Researcher: The target is a peptidoglycan recognition protein from Leptidea sinapis, and the site spans one of its helices and the neighboring loops and strand. The design is an 82-residue minibinder.

Target sequence: MDSECGEVPLAWWGSDRPPNNPVPLEKPVYYVIIQHTVSPECYTDEECVHLLRKIREVHIIKRKFNDIGNSFYVASNGNIYEGAGWNVGRHTRGYNNKSIGISFIGDFRDKLPTDAALKSAQEFIMCHVDNRNIFGDYKLLGHYQVSNTTSPGHLLKELIQTWPNFSKTVE

Starting binder sequence: MSVLEEYYELFVESDDPILDQDVVMGYVAIDEKYDDPELKKEILEAFDKILEVEEGSEEYEKRLEALKKLLKKAYELEKKNQ

In silico complex, binder last:
Amino acid sequence: MDSECGEVPLAWWGSDRPPNNPVPLEKPVYYVIIQHTVSPECYTDEECVHLLRKIREVHIIKRKFNDIGNSFYVASNGNIYEGAGWNVGRHTRGYNNKSIGISFIGDFRDKLPTDAALKSAQEFIMCHVDNRNIFGDYKLLGHYQVSNTTSPGHLLKELIQTWPNFSKTVE
Amino acid sequence: MSVLEEYYELFVESDDPILDQDVVMGYVAIDEKYDDPELKKEILEAFDKILEVEEGSEEYEKRLEALKKLLKKAYELEKKNQ
């Protein structure tokens, strides 16, 4: 097994470009922050990798990030792609060094992610809690709670409030 | 609906805040799908200028406003040519 909790490793899909001076996260992390890419959805590895490589190129080359911004990306087929992974990301100002950002690939302002994506994301979080990469009493937050945004979209914003460890308060 | 119309609506007509991920996805979408070579170049340059500066800075917001004006002008030009 070349991944800890079933994610598609960055080494598999992002071998075209190494990370730029990655900084390891101090684990376990206390925050898990849910957002969306506001992109088309993807349903195959080919589609998802194409999209993620494009985003990653912009982030590294134009934004000068160390890597793609979010920690993990969840596709509509339920696959999870490692982004910045367990290195400090660039997804949420003020939280990058103490959180993972999980971004659903798609534009979810008017609809929910697929059941496969939702199930995979929750199982992924639980796996990392079990492995001590995420604190057992972590706070699950929507991006809207820590940035001026509607991310992850109004339907998903409401749904995640029913998930374990969702927190109405940031601190 | 054209990619230009899509991003005009998202950036100019929508009341939602524009996030850096919208800028990144707009760049990717225009680069992949828009087919007017001169206008595409101008739009991508406007996106590039935003992407060169820190997200949320004063200069970022200034350049975002410039992009909005360009998208509006480009959209109106396309409508005249229909």
């Amino acid at each position: 097994m070349d991944s800890e909790c079933g994610e598609v490793p960055l080494a598999w899909w992002g071998s075209d470009r190494p990370p730029n001076n990655p900084v390891p996260l101090e684990k376990p992390v206390y925050y898990v922050i849910i957002q969306h890419t506001v992109s088309p959805e993807c349903y195959t590895d080919e589609e998802c990798v194409h999209l993620l490589r494009k985003i990653r190129e912009v982030h590294i080359i134009k934004r000068k990030f160390n890597d793609i911004g979010n920690s993990f990306y969840v596709a509509s087929n339920g696959n999870i792609y490692e982004g910045a992974g367990w290195n400090v990301g660039r997804h949420t100002r003020g939280y990058n060094n103490k959180s993972i950002g999980i971004s659903f690939i798609g534009d979810f302002r008017d609809k929910l992610p697929t059941d496969a994506a939702l199930k995979s994301a929750q199982e992924f979080i639980m796996c990392h809690v079990d492995n001590r990469n995420i604190f057992g009493d972590y706070k699950l937050l929507g991006h809207y709670q820590v940035s001026n945004t509607t991310s992850p979209g109004h339907l998903l914003k409401e749904l995640i409030q029913t998930w374990p460890n969702f927190s109405k308060t940031v601190e | 609906m054209s990619v230009l119309e899509e991003y005009y609506e998202l950036f100019v007509e929508s009341d939602d805040p524009i996030l850096d991920q919208d800028v990144v996805m707009g760049y990717v979408a225009i680069d992949e799908k828009y087919d007017d070579p001169e206008l595409k170049k101008e739009i991508l340059e406007a996106f590039d200028k935003i992407l060169e500066v820190e997200e949320g800075s004063e200069e970022y917001e200034k350049r975002l406003e410039a992009l909005k004006k360009l998208l509006k002008k480009a959209y109106e030009l396309e409508k005249k040519n229909q």

Modeller: All structures and binding outcomes here are computed predictions, with nothing measured experimentally. Each round mutates the best design so far, the template, and is judged against it.

Researcher: The first round is P17S, in a binder loop where the proline rests against target N148. What happens?

Modeller: The mutation is computed to be neutral, so the template stays. Serine makes no steady contact with the target, which suggests that the proline's contact contributes little.

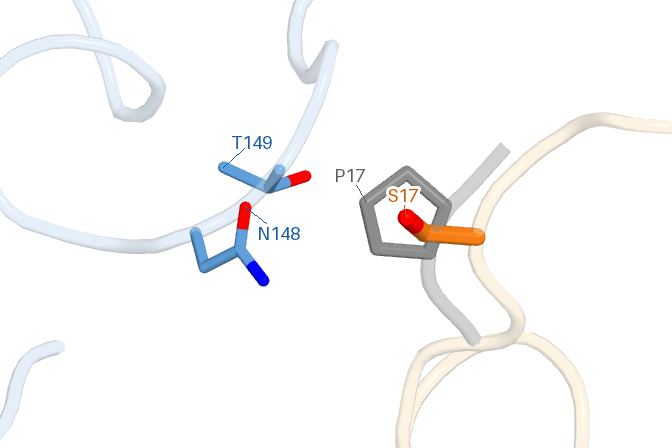
P17S near target N148 and T149, with the old side chain in gray, the new one in orange and target residues in blue. The close-ups each come from a single predicted structure, whose polar contacts are dashed; the discussion ignores those that don't recur across predictions.

Researcher: Next come Q21S and L51Q together. Binder Q21, in helix 2, hydrogen-bonds to the backbone of target H36 and touches V38. Binder L51, in helix 3, lies against target V58, K62 and R63, with a backbone hydrogen bond to R63.

Modeller: The pair is computed to be strongly unfavorable and is dropped. No reliable bound arrangement emerges. Serine may be too short to replace glutamine, or a polar side chain may suit the leucine's greasy patch poorly, but the effects cannot be separated.

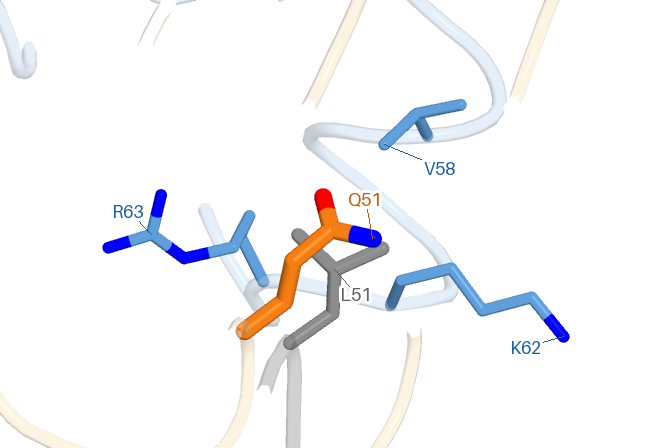
L51Q beside target V58, K62 and R63.

Researcher: What about D20L with E32R, both in helix 2? Binder D20 forms a salt bridge with target R63, while binder E32 hydrogen-bonds to target H50 and leans on H50 and K54.

Modeller: This is also computed to be very unfavorable, and the template is unchanged. The binder's placement becomes uncertain. Removing acids and adding an arginine opposite a basic surface plausibly spoils the charge match, though neither mutation can be blamed alone.

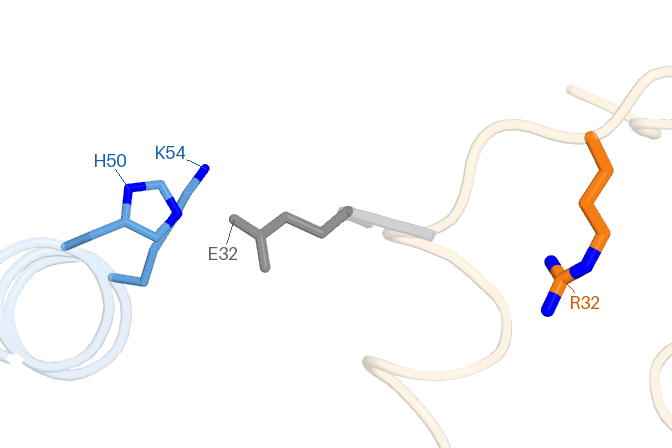
E32R near target H50 and K54, with the variant laid onto the earlier design's pose.

Researcher: V28E changes a helix 2 valine that sits against target K54. How does that fare?

Modeller: It is computed to be highly unfavorable, so valine stays. A salt bridge to the lysine might seem possible, but the binder has no dependable pose. The likely cost is putting a charge into a largely nonpolar contact between helices.

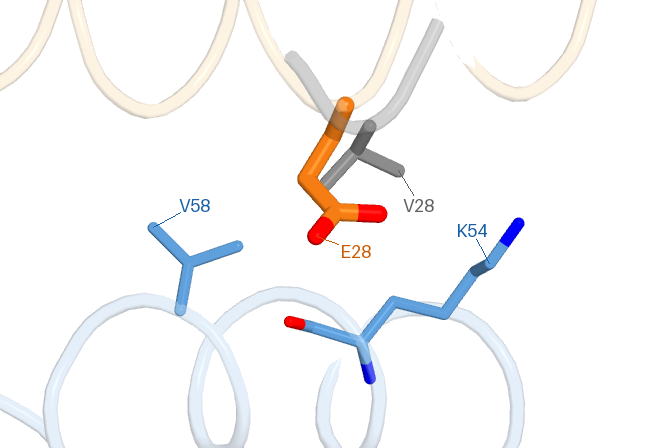
V28E beside target K54 and V58.

Researcher: Then L19I and D31A. Binder L19 contacts target T149 from a loop, and binder D31, in helix 2, only grazes target K54.

Modeller: Together they are computed to be strongly unfavorable, and neither is kept. The complex is too uncertain to show new contacts. Isoleucine's branching near the backbone could disturb the loop, or the aspartate's charge could matter more than its slight contact suggests.

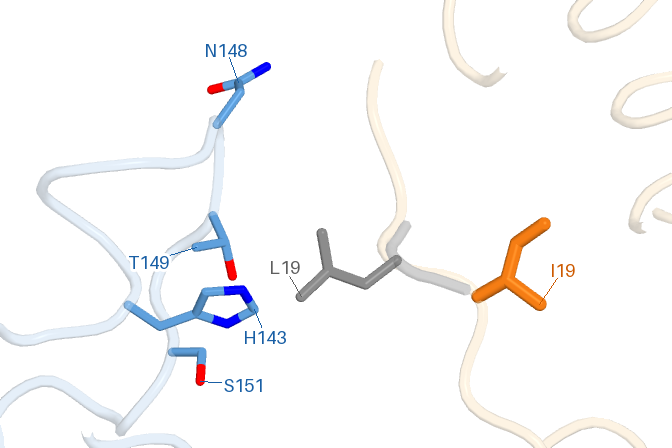
L19I near target H143, N148, T149 and S151, with the variant laid onto the earlier design's pose.

Researcher: How about L10M with I50K? Binder L10, in helix 1, just brushes target R109, and binder I50, in helix 3, does the same with target R63.

Modeller: The round is computed to be unfavorable by a wide margin, and the template holds. Methionine only skims target V38, D107 and R109, lysine finds no steady partner, and binder V53 loses its backbone hydrogen bond to target R63. A positive charge near that arginine may be responsible, but it is not tested alone.

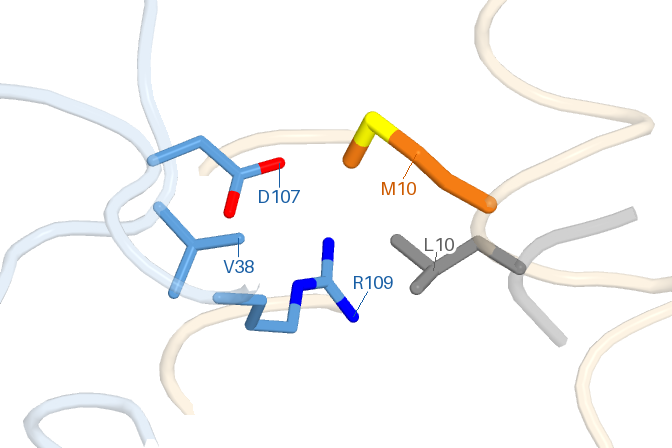
L10M with target V38, D107 and R109.

Researcher: E54K reverses a charge in a binder loop, where the glutamate has no lasting contact with the target. What follows?

Modeller: It is computed to be favorable and enters the template. The lysine has no lasting contact either. Elsewhere, binder Y7 gains a hydrogen bond to the backbone of target V38, binder M25 reaches target T37, and binder V28 reaches target I55, while binder Q21 loses its bond to target H36. The effect seems indirect, and the contacts don't reveal its cause.

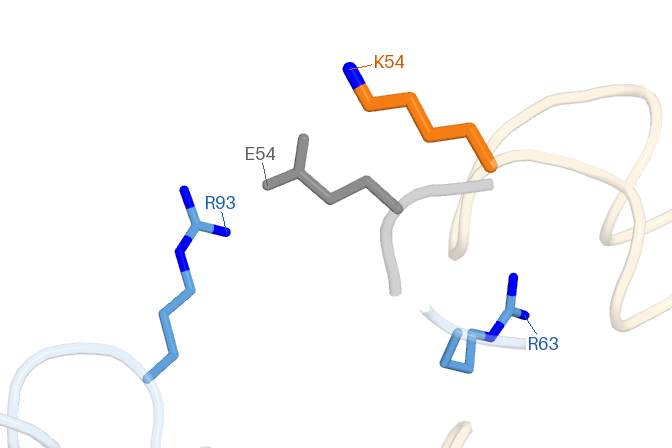
E54K with target R63 and R93.

Researcher: Next are L10Y and L70V. In this template, binder L10 rests on target R109, while binder L70, in helix 4, makes no steady target contact.

Modeller: The combination is computed to be favorable, and both are carried forward. Tyrosine lies against target V38 as well as R109, while valine stays off the interface. Binder Y7 also settles against target V38, though binder D16 loses a hydrogen bond to target T150. The broad ring may cover these target loops better, but L70V could contribute too.

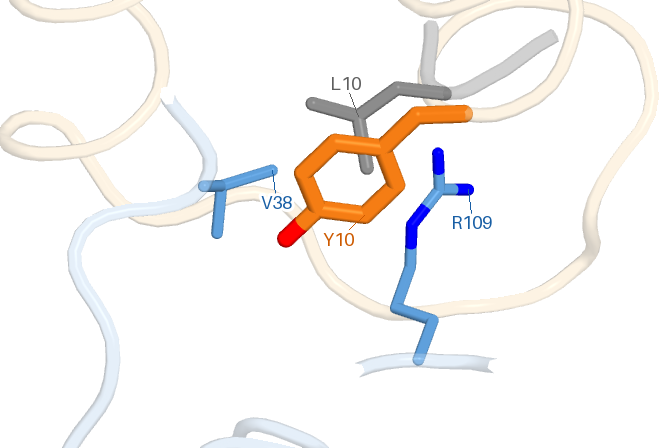
L10Y beside target V38 and R109.

Researcher: M25L alters a helix 2 methionine that nestles against target T37, S39 and I55. What is the result?

Modeller: That swap is computed to be strongly unfavorable, so methionine remains. Leucine touches the same residues, leaving the result unexplained by contacts. Perhaps the flexible, unbranched methionine fits in a way that leucine cannot.

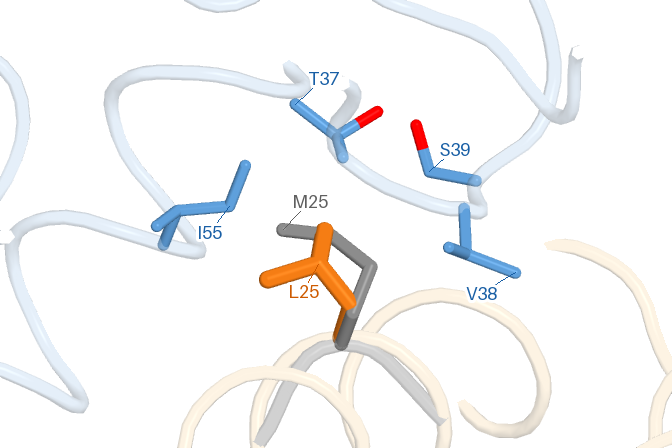
M25L among target T37, V38, S39 and I55.

Researcher: And Y27E? This helix 2 tyrosine lies across target V58 and K62.

Modeller: It is computed to be very unfavorable and is discarded. Glutamate forms a salt bridge with target K62 but gives up V58. Binder Y7 and Y10 stop packing against target V38, and binder V28 leaves target I55. Binder Q21 does regain its bond to target H36, and binder L51 its packing against target R63. Apparently these gains cannot replace the ring's nonpolar surface.

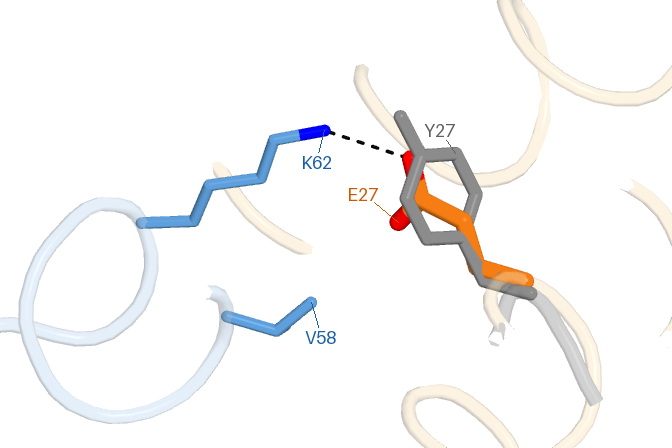
Y27E beside target V58 and K62.

Researcher: E32L comes next. The binder's glutamate now hydrogen-bonds to target H50, forms a salt bridge with K54 and rests against both.

Modeller: The effect is computed to be about neutral, and the template keeps E32. Leucine contacts target H50, L51 and K54, so nonpolar packing may make up for the lost polar bonds. An acid seems dispensable here, although the earlier arginine may still have been repelled.

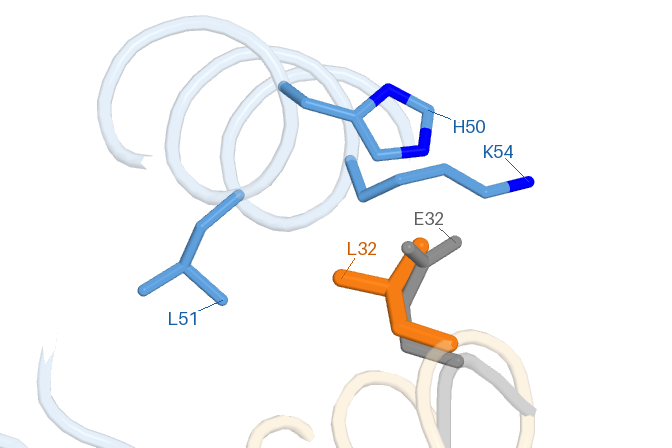
E32L with target H50, L51 and K54.

Researcher: What does E6L do? This helix 1 glutamate touches target D107, with their negative charges close together.

Modeller: E6L is computed to be favorable and joins the template. Leucine sits against target S39, and binder D16 recovers its hydrogen bond to target T150, while binder A29 loses touch with target P40. Relief of charge repulsion is a likely reason, perhaps helped by the new packing.

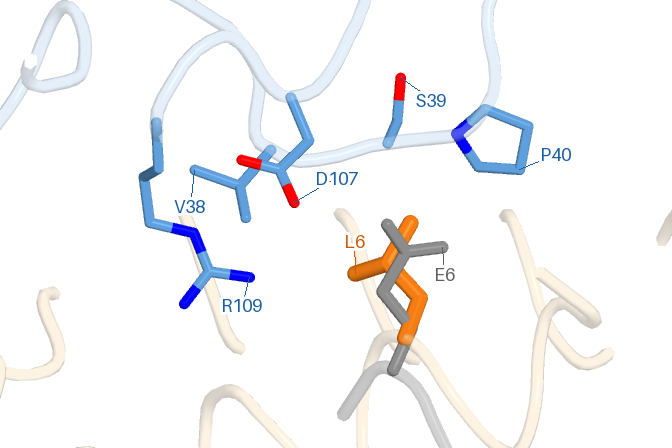
E6L near target V38, S39, P40, D107 and R109.

Researcher: V24E replaces a helix 2 valine that contacts target V58 and H59. How does it compare?

Modeller: It is computed to make little difference, so valine is retained. Glutamate keeps those contacts, hydrogen-bonds to target H59 and forms a salt bridge with R63. Binder V28 gains contact with target V58, and binder L51 shifts from target K62 to R63. However, binder L51 and V53 lose their backbone hydrogen bonds to that arginine, so gains and losses may cancel.

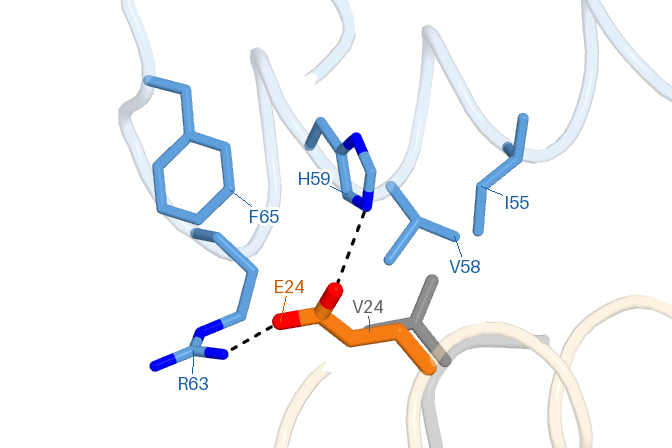
V24E among target I55, V58, H59, R63 and F65.

Researcher: And Q21R, in helix 2? In the current template, the glutamine hydrogen-bonds to target Q35.

Modeller: The change is computed to be essentially neutral and is not adopted. Arginine bonds to target Q35 and also H143. The cost of ordering and partly burying a long, charged side chain may offset the extra bond.

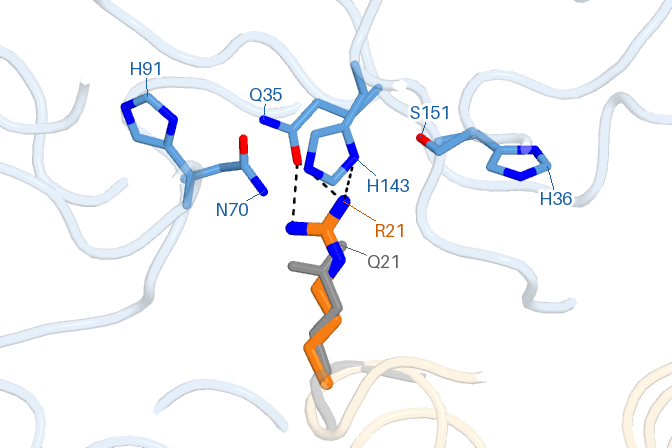
Q21R with target Q35, H36, H91 and H143.

Researcher: What about V28G? That helix 2 valine now presses against target K54 and I55.

Modeller: Glycine is computed to be highly unfavorable, and the template stands. The binder cannot be placed reliably. Glycine removes the side chain and tends to weaken helices. Since glutamate also does badly here, the position probably needs nonpolar bulk.

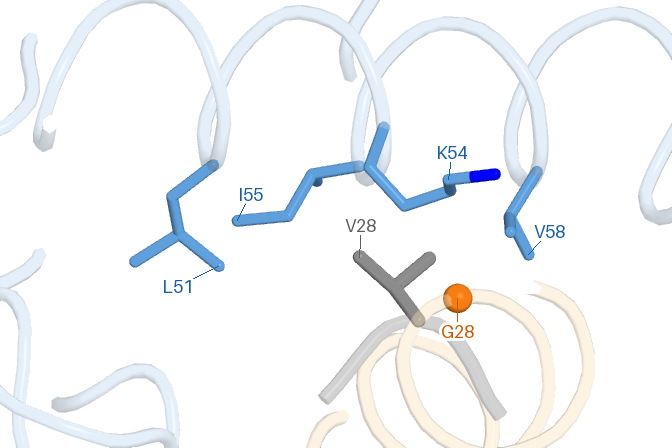
V28G with target L51, K54, I55 and V58.

Researcher: Which design is best overall?

Modeller: The one carrying E6L, L10Y, E54K and L70V. It is computed to be far more favorable than the start, and its interface is predicted with confidence.

Final binder sequence: MSVLELYYEYFVESDDPILDQDVVMGYVAIDEKYDDPELKKEILEAFDKILEVKEGSEEYEKRLEALKKVLKKAYELEKKNQ

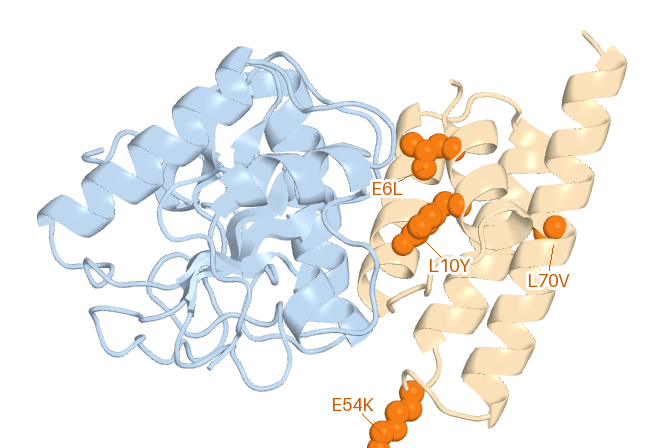
The whole final complex, with the target in pale blue, the binder in pale orange and side chains that differ from the start as orange spheres.

Researcher: So what does this target want from a binder?

Modeller: The predictions favor a nonpolar center on binder helix 2: methionine at 25 against target T37, S39 and I55, an aromatic ring at 27 over target V58 and K62, and valine at 28 against target K54 and I55. On helix 1, they favor leucine over an acid at 6, near target D107, and possibly tyrosine at 10, against target V38 and R109. Lysine is preferred to glutamate at binder 54, for unclear reasons.

Around that center, binder D20 and D48 pair with target R63 and K62, binder L51 and V53 make backbone hydrogen bonds to target R63, and binder L19 meets target T149. These look worth preserving, although none is tested alone. Binder positions 17, 21, 24 and 32 each tolerate the single mutation tried there. The predictions argue against leucine at 25, an acid at 27 or 28, and glycine at 28, and against assuming that an added salt bridge or hydrogen bond will improve a design.